The starting design is an antibody Fv, with a heavy chain (HC) and a light chain (LC), modelled against the hydrogenase formation protein HypC from Planctomycetota. All structures and outcomes here are computed, not measured.

Target: MCLGVPGQVVEWLDRDPVFGRASIEFEGVRRVCHMACVPHAEVGEYVVVHAGIAISLIDSAEAQRLLDELRTLGLDDELPSTGDENRLDTASGELSP

Starting design: VH: EVHLLESGGNLVQPGGSLRLSCAASGFTGIITYMSWVRQAPGKGLEWVSGVIELTDSTDYADAVKGRFTITRDNSKNTLYLQMNSLRAEDTAIYYCAKTERNLSLTLRVSWGQGTLVTVSS VL: DIQMTQSPSSLSASVGDRVTITCQASQDISKTLAWYQQKPGKAPELRIYDASSLYTGVPSRFSGSGSGTDFTFTISSLQPEDIATYYCQQRYSLPYTFGPGTKVDIK

Backbone model:
Amino acid sequence: MCLGVPGQVVEWLDRDPVFGRASIEFEGVRRVCHMACVPHAEVGEYVVVHAGIAISLIDSAEAQRLLDELRTLGLDDELPSTGDENRLDTASGELSP
Amino acid sequence: EVHLLESGGNLVQPGGSLRLSCAASGFTGIITYMSWVRQAPGKGLEWVSGVIELTDSTDYADAVKGRFTITRDNSKNTLYLQMNSLRAEDTAIYYCAKTERNLSLTLRVSWGQGTLVTVSS
Amino acid sequence: DIQMTQSPSSLSASVGDRVTITCQASQDISKTLAWYQQKPGKAPELRIYDASSLYTGVPSRFSGSGSGTDFTFTISSLQPEDIATYYCQQRYSLPYTFGPGTKVDIK
Repeated sequence: MCLGVPGQVVEWLDRDPVFGRASIEFEGVRRVCHMACVPHAEVGEYVVVHAGIAISLIDSAEAQRLLDELRTLGLDDELPSTGDENRLDTASGELSP
Repeated sequence: EVHLLESGGNLVQPGGSLRLSCAASGFTGIITYMSWVRQAPGKGLEWVSGVIELTDSTDYADAVKGRFTITRDNSKNTLYLQMNSLRAEDTAIYYCAKTERNLSLTLRVSWGQGTLVTVSS
Repeated sequence: DIQMTQSPSSLSASVGDRVTITCQASQDISKTLAWYQQKPGKAPELRIYDASSLYTGVPSRFSGSGSGTDFTFTISSLQPEDIATYYCQQRYSLPYTFGPGTKVDIK
């Protein structure tokens, strides 16, 4: 069973329906995730992320329930940590936040 | 390194059927998209169909919807295009293409050499 | 479907000349645009993606710019090996549509 980690869409880096990517925030830590499974997600919405891929949209209440479950079960280590530096890739020399 | 080899192009009568194959090696990306792009003689490029490996989601150009079906055989790393009810305007070189992207923005695009489909009576 | 146009349809230039090709989309596609080079008898090859990102191994004389509906592809100093047809492609929505192409020749 693979656990999904809830995060919030902060910014789309590109909108290609296949290769689209967005910056996702997990309790203050940001990671770039593939958005092929959630091409219609908007900034501010919540997603479940597994292995760098946003797999489904969820609402804020469900996102909070999942975070609470992770903490209750002692699985806080599934959250991206502050020791993992947030990385934003820039493919053209223009910043893609 | 990704290598793509198309086959199955042939001369066929209007209303006929063909199945194109694209044998692939070197699949390594997190997000992989396999597609068919065609080019009629002396004309530009036209995207025909594609499939996202992760989701198995397929899509088709309007001109071929209902007549063409894209499929994959994961055990053979092969992409297929079943073409039914062929028309003269389907005459083209058909290219197989593979596009991959990982989280580091490294984009890889590979093309086959193309296979010629001629629809003529 | 998003319609793509290109200008000019063909051009001839001398070695060393700066060559500029434009591409317009029928709607805002952000920066989700690719440029391909196709030499006669060959499959297309990617040169620019995301409007301005240089594909790996592509010479630095190639560049792209633009956002929204108006995009430009530039060869800063045309070389003999750059004889080809160049296509833009929007990747903002399916179906991915190509421009009609710009044929580039050497005088």

Numbering runs sequentially along each chain, and residues without an HC or LC label belong to the target.

The Fv sits over the target stretch from D14 to R21. HC I31, Y33, I52, T99 and R101 surround V18 and F19, while HC L54 and T55 reach C37. HC R101 forms a salt bridge with D14, and LC R91 forms one with D16. Each round mutates the best design so far, called the reference.

Q: Round 1 is HC I52P + HC T55S + LC S53P. In CDR-H2, HC I52 touches V18 and HC T55 touches C37; LC S53 has no steady contact. How does the variant rank?

A: It ranks lower and is dropped. No reliable pose emerges. Proline restricts the backbone and removes its NH donor, so either new proline may distort its loop.

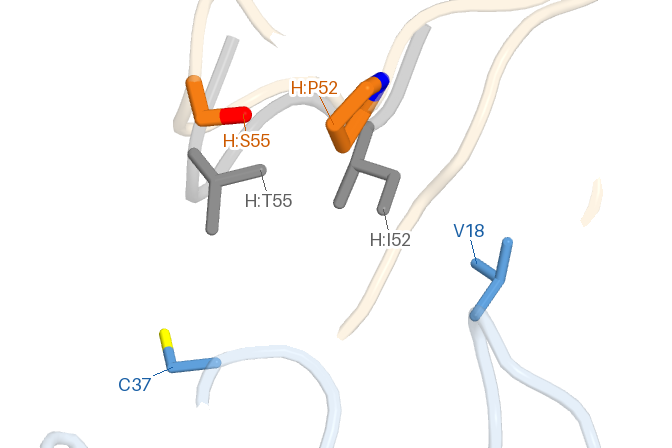
HC I52P + HC T55S, laid onto the earlier pose, with V18 and C37; in close-ups, old side chains are gray, new ones orange and target residues blue. Only one of the repeated predictions is pictured each time, with dashes for its possible hydrogen bonds; only those that persist from model to model count as bonds in the text.

Q: Round 2 is HC L105M + LC S53R + LC L94N. HC L105 in CDR-H3 lies against R21, LC L94 in CDR-L3 grazes P17, and LC S53 makes no steady contact. What happens?

A: The variant scores below the reference and is discarded. Its placement is uncertain, though a polar asparagine might be a poor neighbour for the P17 ring.

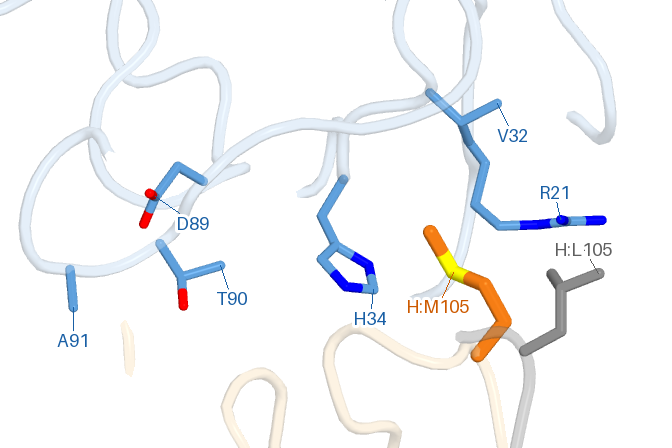
HC L105M with R21, V32 and H34.

Q: Round 3 is LC Y49I + LC S52N + LC R91N. Only LC R91, in CDR-L3, has a steady partner, through its salt bridge with D16. What is the effect?

A: The set is predicted to weaken binding and is not kept. The complex cannot be placed with confidence. Asparagine cannot supply the charge that pairs with D16, a plausible cause, although framework residue LC Y49 might also support the loops.

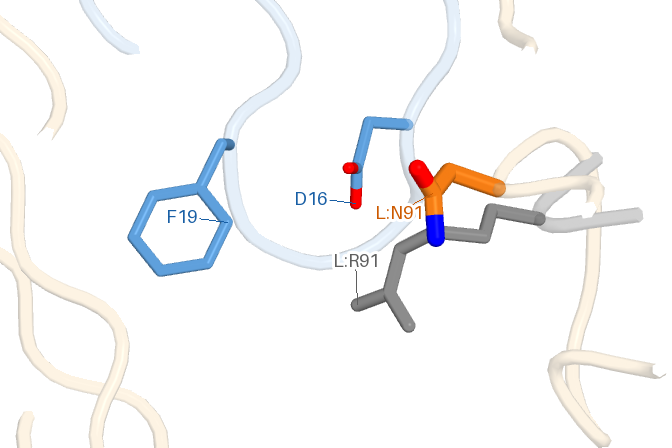
LC R91N with D16 and F19.

Q: Round 4 is HC L105D + LC L94F. These leucines rest against R21 and brush P17, respectively. How does the pair fare?

A: It ranks far higher and becomes the reference. HC D105 forms a salt bridge with R21, and LC F94 covers both P17 and V18. Both appear to suit their surroundings, a carboxylate beside arginine and a broad ring over nonpolar side chains, but their shares cannot be separated.

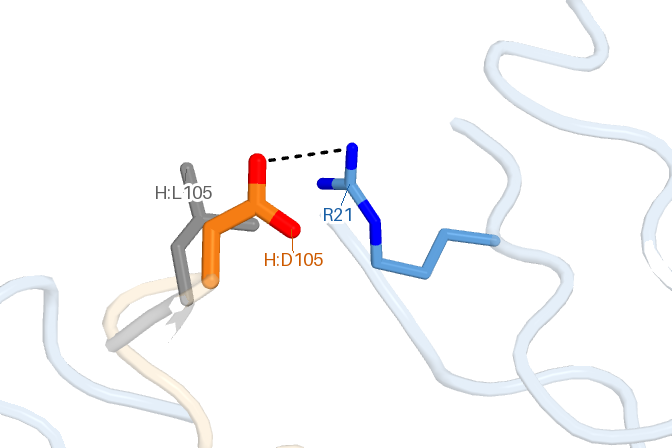
HC L105D with R21, the old binder laid onto the new pose.

Q: Round 5 is HC L103M + LC Y96W. HC L103 in CDR-H3 contacts H34. LC Y96 in CDR-L3 hydrogen-bonds to D16 and touches P17 and V18. What follows?

A: The variant ranks lower, so the reference stands. HC M103 adds V32 to its reach, but LC W96 retains only V18. Losing the tyrosine hydroxyl's bond to D16 probably costs more than is gained, even though LC D50 no longer sits near the like-charged D14.

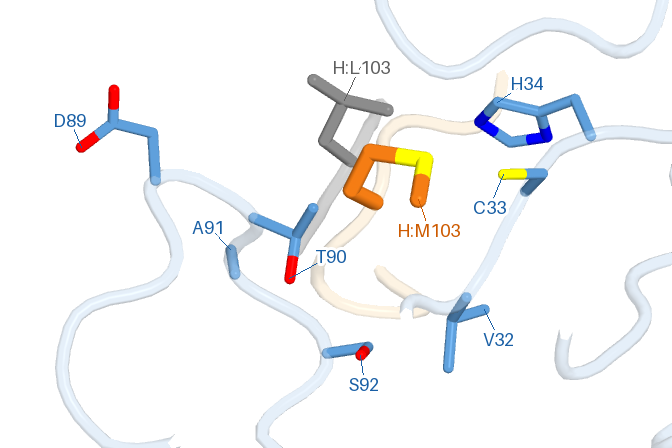
HC L103M with V32, C33 and H34.

Q: Round 6 is HC T32S + HC T99S + LC S53T. Of these, only HC T99 in CDR-H3 steadily touches the target, at F19. Does the ranking move?

A: It stays about level, and the reference is retained. HC S99 still meets F19 and the other two remain out of contact, suggesting that these methyl groups matter little.

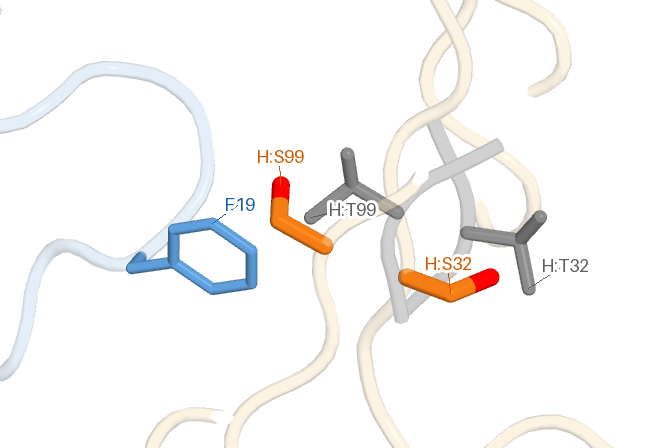
HC T99S + HC T32S with F19.

Q: Round 7 is HC I30L + HC I31K + HC N102L. In the reference's CDR-H1, HC I30 contacts I53 and L95, and HC I31 contacts F19, H34 and I53. HC N102 skims H34. What is predicted?

A: The variant scores far below the reference and is rejected. It has no dependable pose. Pushing a charged lysine into the largely nonpolar site of HC I31 is a likely, but not isolated, cause.

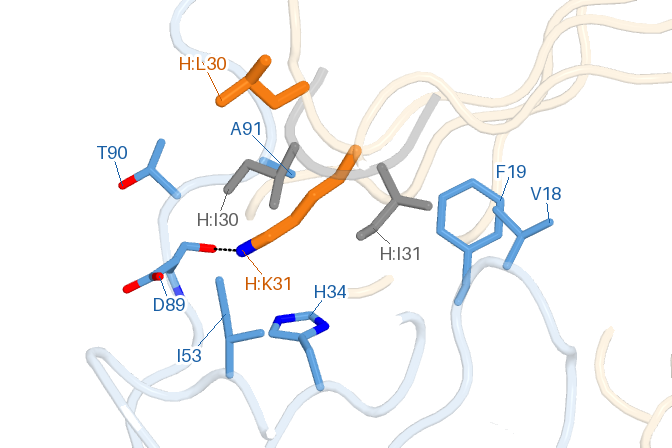
HC I31K + HC I30L with V18, F19, H34 and I53.

Q: Round 8 is HC N102Q + HC S104H + LC R91K. The two CDR-H3 residues lightly touch H34 and A91, respectively, and LC R91 pairs with D16. Where does this land?

A: It ranks lower and is set aside. The pose shifts, both new HC residues lack steady contacts, and HC I30 leaves I53. LC K91 only grazes D16 and P17. Positive charge alone may be insufficient here, since arginine also offers reach and a forked hydrogen-bonding group.

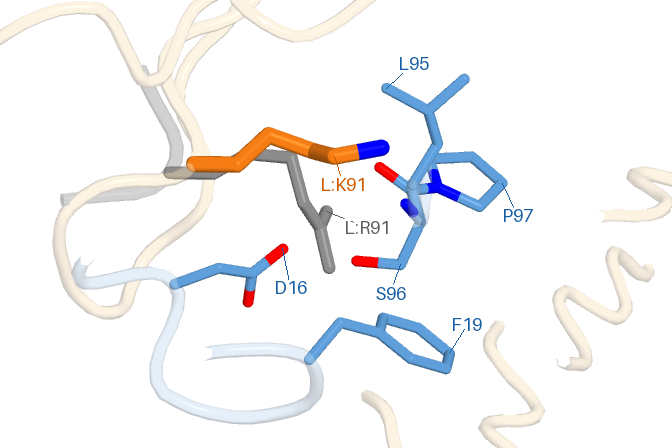
LC R91K with D16 and F19.

Q: Round 9 is HC I31F + HC D105S. The isoleucine sits among F19, H34 and I53, and the aspartate bridges to R21. What is the result?

A: The pair is predicted to weaken binding greatly and is dropped. HC F31 keeps H34 and I53 but loses F19, while HC S105 offers R21 only a neutral hydrogen bond. Poorer shape fit and the missing charge could both contribute.

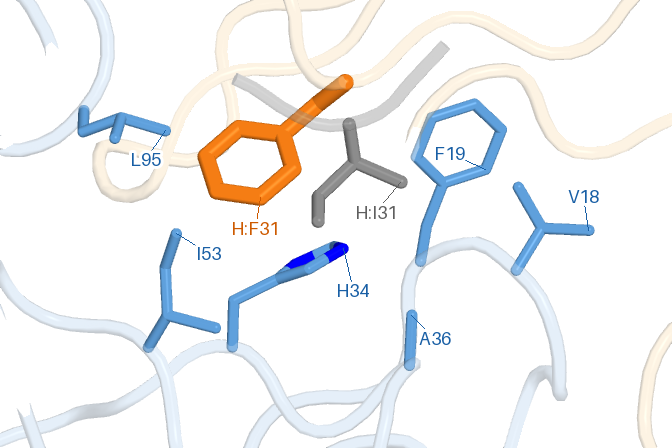
HC I31F with F19, H34 and I53.

Q: Round 10 is HC N102G + HC D105E + LC F94L. HC N102 brushes H34, HC D105 pairs with R21, and LC F94 covers P17 and V18. How does it compare?

A: It scores below the reference, which stays. HC G102 gains a backbone hydrogen bond to H34, and HC R101 gains one to the F19 backbone plus contact with R21. However, HC E105 hardly reaches R21 and LC L94 loses V18. Glutamate's extra carbon may misplace an otherwise suitable charge.

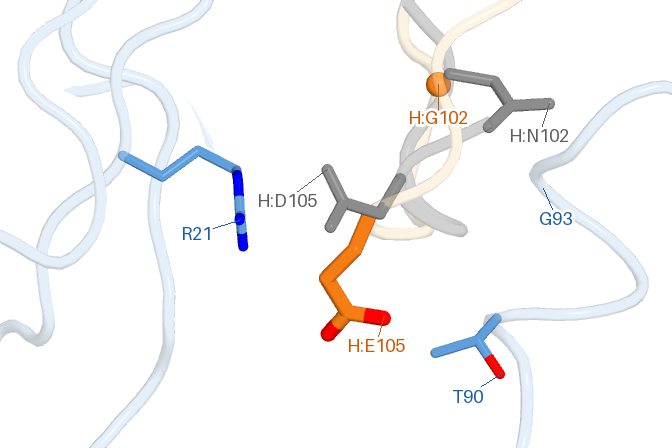
HC N102G + HC D105E with R21, T90 and G93.

Q: Round 11 is HC Y33N + HC S104W + HC D105V. HC Y33 in CDR-H1 lies against V18 and F19, HC S104 grazes A91, and HC D105 bridges to R21. What comes of it?

A: The variant ranks far lower and is discarded. No trustworthy pose is found. Less nonpolar cover for V18 and F19, a bulky tryptophan and the lost charge are all possible causes.

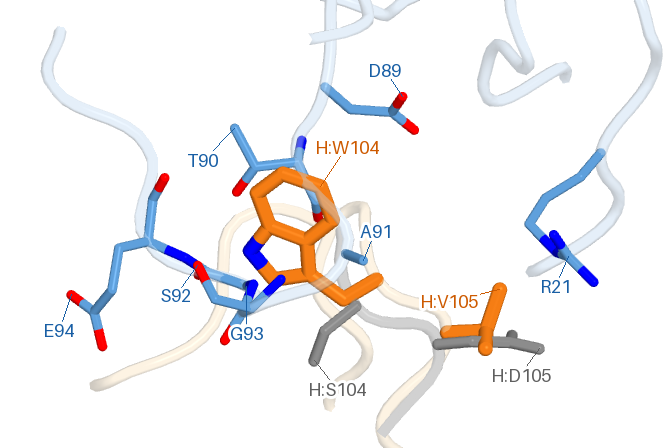
HC S104W + HC D105V, laid onto the earlier pose, with R21 and A91.

Q: Round 12 is HC Y33L + HC L54I. The tyrosine contacts V18 and F19, and the CDR-H2 leucine contacts C37 and I53. Which way does the ranking go?

A: The variant ranks lower and is not kept. Both new residues retain the same partners, so the contacts do not explain the drop.

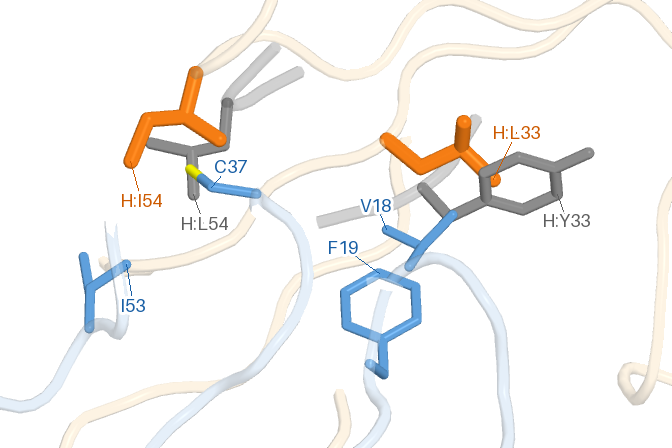
HC L54I + HC Y33L with V18, F19, C37 and I53.

Q: Round 13 is HC Y33F + HC L103I. HC Y33 touches V18 and F19, and HC L103 touches H34. What is the effect?

A: Binding is predicted to weaken, and the reference holds. HC F33 keeps both partners, but HC I103 loses H34 and the pose shifts. Isoleucine branches nearer the backbone, which may suit this loop less well.

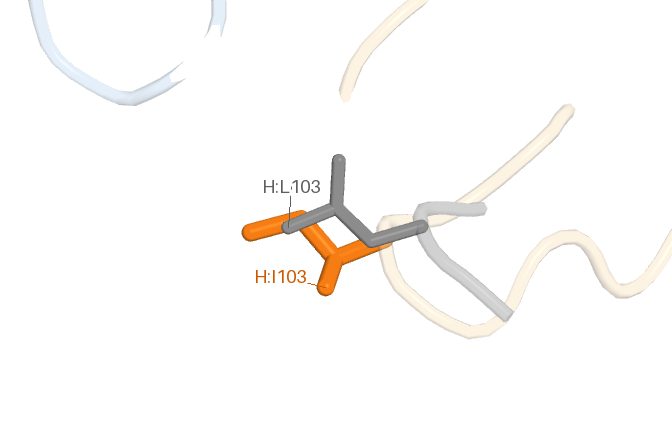
HC L103I, the old binder laid onto the new pose, with no target residue close enough to draw.

Q: Round 14 is HC D105N + LC S93D. HC D105 pairs with R21, and LC S93 in CDR-L3 just brushes P17. How does this score?

A: It scores far below the reference and is rejected. HC N105 touches R21 without a salt bridge, and LC D93 still only brushes P17. Added contacts from HC S104 to E94 and LC R91 to D16 do not compensate. Asparagine keeps aspartate's shape, pointing to the lost charge, though a new acid near the D16 loop could also hurt.

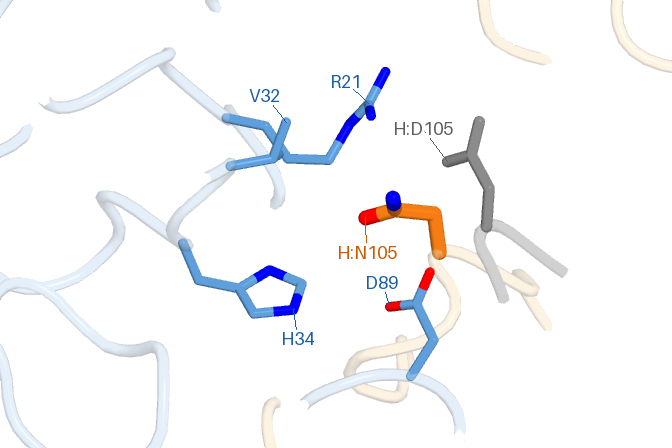
HC D105N with R21, V32 and H34.

Q: Round 15 is HC Y33L + HC I52N + HC D56G. HC Y33 contacts V18 and F19, HC I52 contacts V18, and HC D56 has no steady partner. What happens?

A: The variant ranks higher and becomes the reference. HC L33 keeps both partners, and HC N52 holds V18 while adding a hydrogen bond to the A36 backbone. HC R101 bonds to the F19 backbone and HC L103 reaches I53, while HC I30 leaves I53 and LC F94 leaves V18. Since HC Y33L also appeared in the lower-ranked round 12, the CDR-H2 changes look the likelier source of the gain, with glycine perhaps letting the loop adjust.

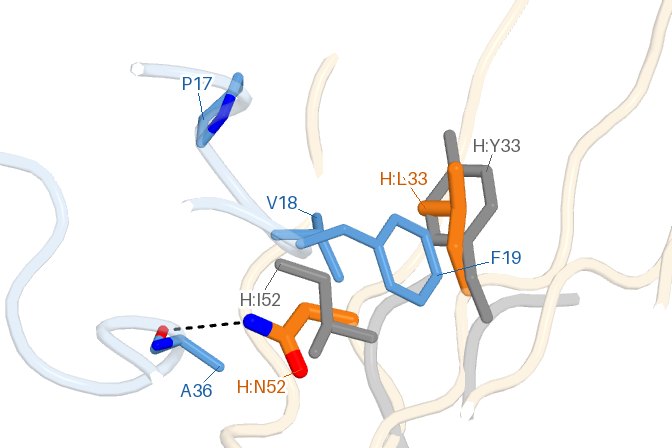
HC Y33L + HC I52N with P17, V18, F19 and A36.

Q: Round 16 is HC G29S + HC R101L + LC Y55Q. HC R101 in CDR-H3 bonds to the F19 backbone, touches F19 and H34, and lies near the like-charged R21. The other two lack steady contacts. How does the variant fare?

A: It is predicted to strengthen binding and is carried forward. HC L101 keeps only F19, HC L107 joins it there, and LC F94 regains V18. HC S29 and LC Q55 stay out of contact. HC L103 leaves I53, and the HC D105 salt bridge with R21 disappears. Relieving repulsion from R21 and enclosing F19 in leucines may outweigh those losses.

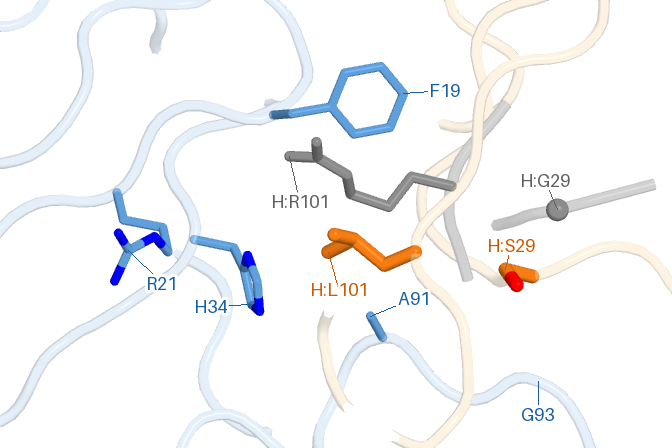
HC R101L + HC G29S with F19, R21 and H34.

Q: Round 17 is HC N52T + HC V109E + LC F94Y. HC N52 touches V18 and bonds to the A36 backbone, LC F94 covers P17 and V18, and HC V109 has no steady contact. What is the outcome?

A: The variant ranks far lower and is dropped. HC T52 keeps V18 but loses the hydrogen bond, and both LC Y94 and HC I31 lose V18. HC E109 stays out of contact. Threonine may be too short to reach A36, and the tyrosine hydroxyl may fit poorly on this nonpolar patch.

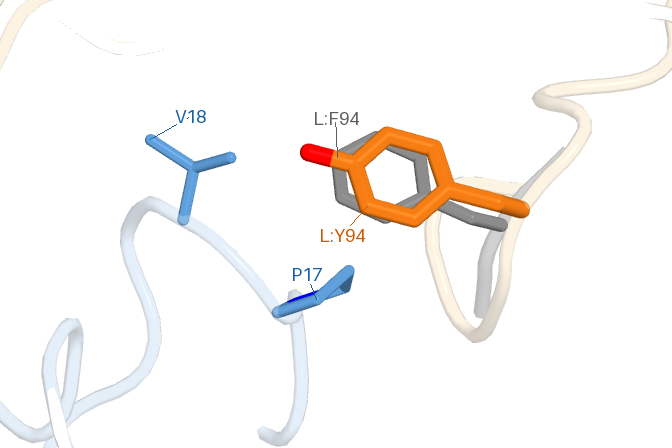
LC F94Y with P17 and V18.

The best design overall comes from round 16 and carries HC G29S + HC Y33L + HC I52N + HC D56G + HC R101L + HC L105D + LC Y55Q + LC L94F. It ranks far higher than the start, with a confidently predicted interface.

Final design: VH: EVHLLESGGNLVQPGGSLRLSCAASGFTSIITLMSWVRQAPGKGLEWVSGVNELTGSTDYADAVKGRFTITRDNSKNTLYLQMNSLRAEDTAIYYCAKTELNLSDTLRVSWGQGTLVTVSS VL: DIQMTQSPSSLSASVGDRVTITCQASQDISKTLAWYQQKPGKAPELRIYDASSLQTGVPSRFSGSGSGTDFTFTISSLQPEDIATYYCQQRYSFPYTFGPGTKVDIK

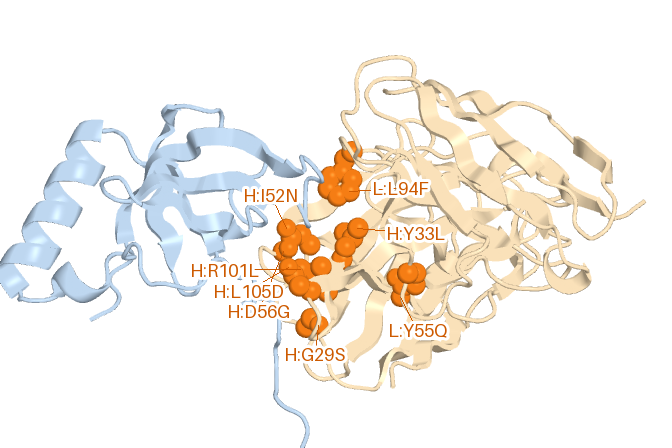
The whole final complex, with the target pale blue, the binder pale orange and side chains that differ from the start as orange spheres.

For this target, the predictions favor nonpolar cover over P17, V18 and F19, supplied by HC I31, L33, L101 and L107 and LC F94, with a small side chain at HC 99. Beside that patch, they favor HC L54 against C37 and I53, and HC N52 bonding to the A36 backbone. D16 appears best served by arginine at LC 91 and tyrosine at LC 96. Aspartate is the favored residue at HC 105, although its bridge to R21 is absent from the final model.

The predictions argue against lysine or phenylalanine at HC 31, proline at HC 52, giving up either bond to D16, and probably positive charge beside R21. Even conservative swaps can lose a partner here. Because every round combined mutations, these single-position preferences remain inferences.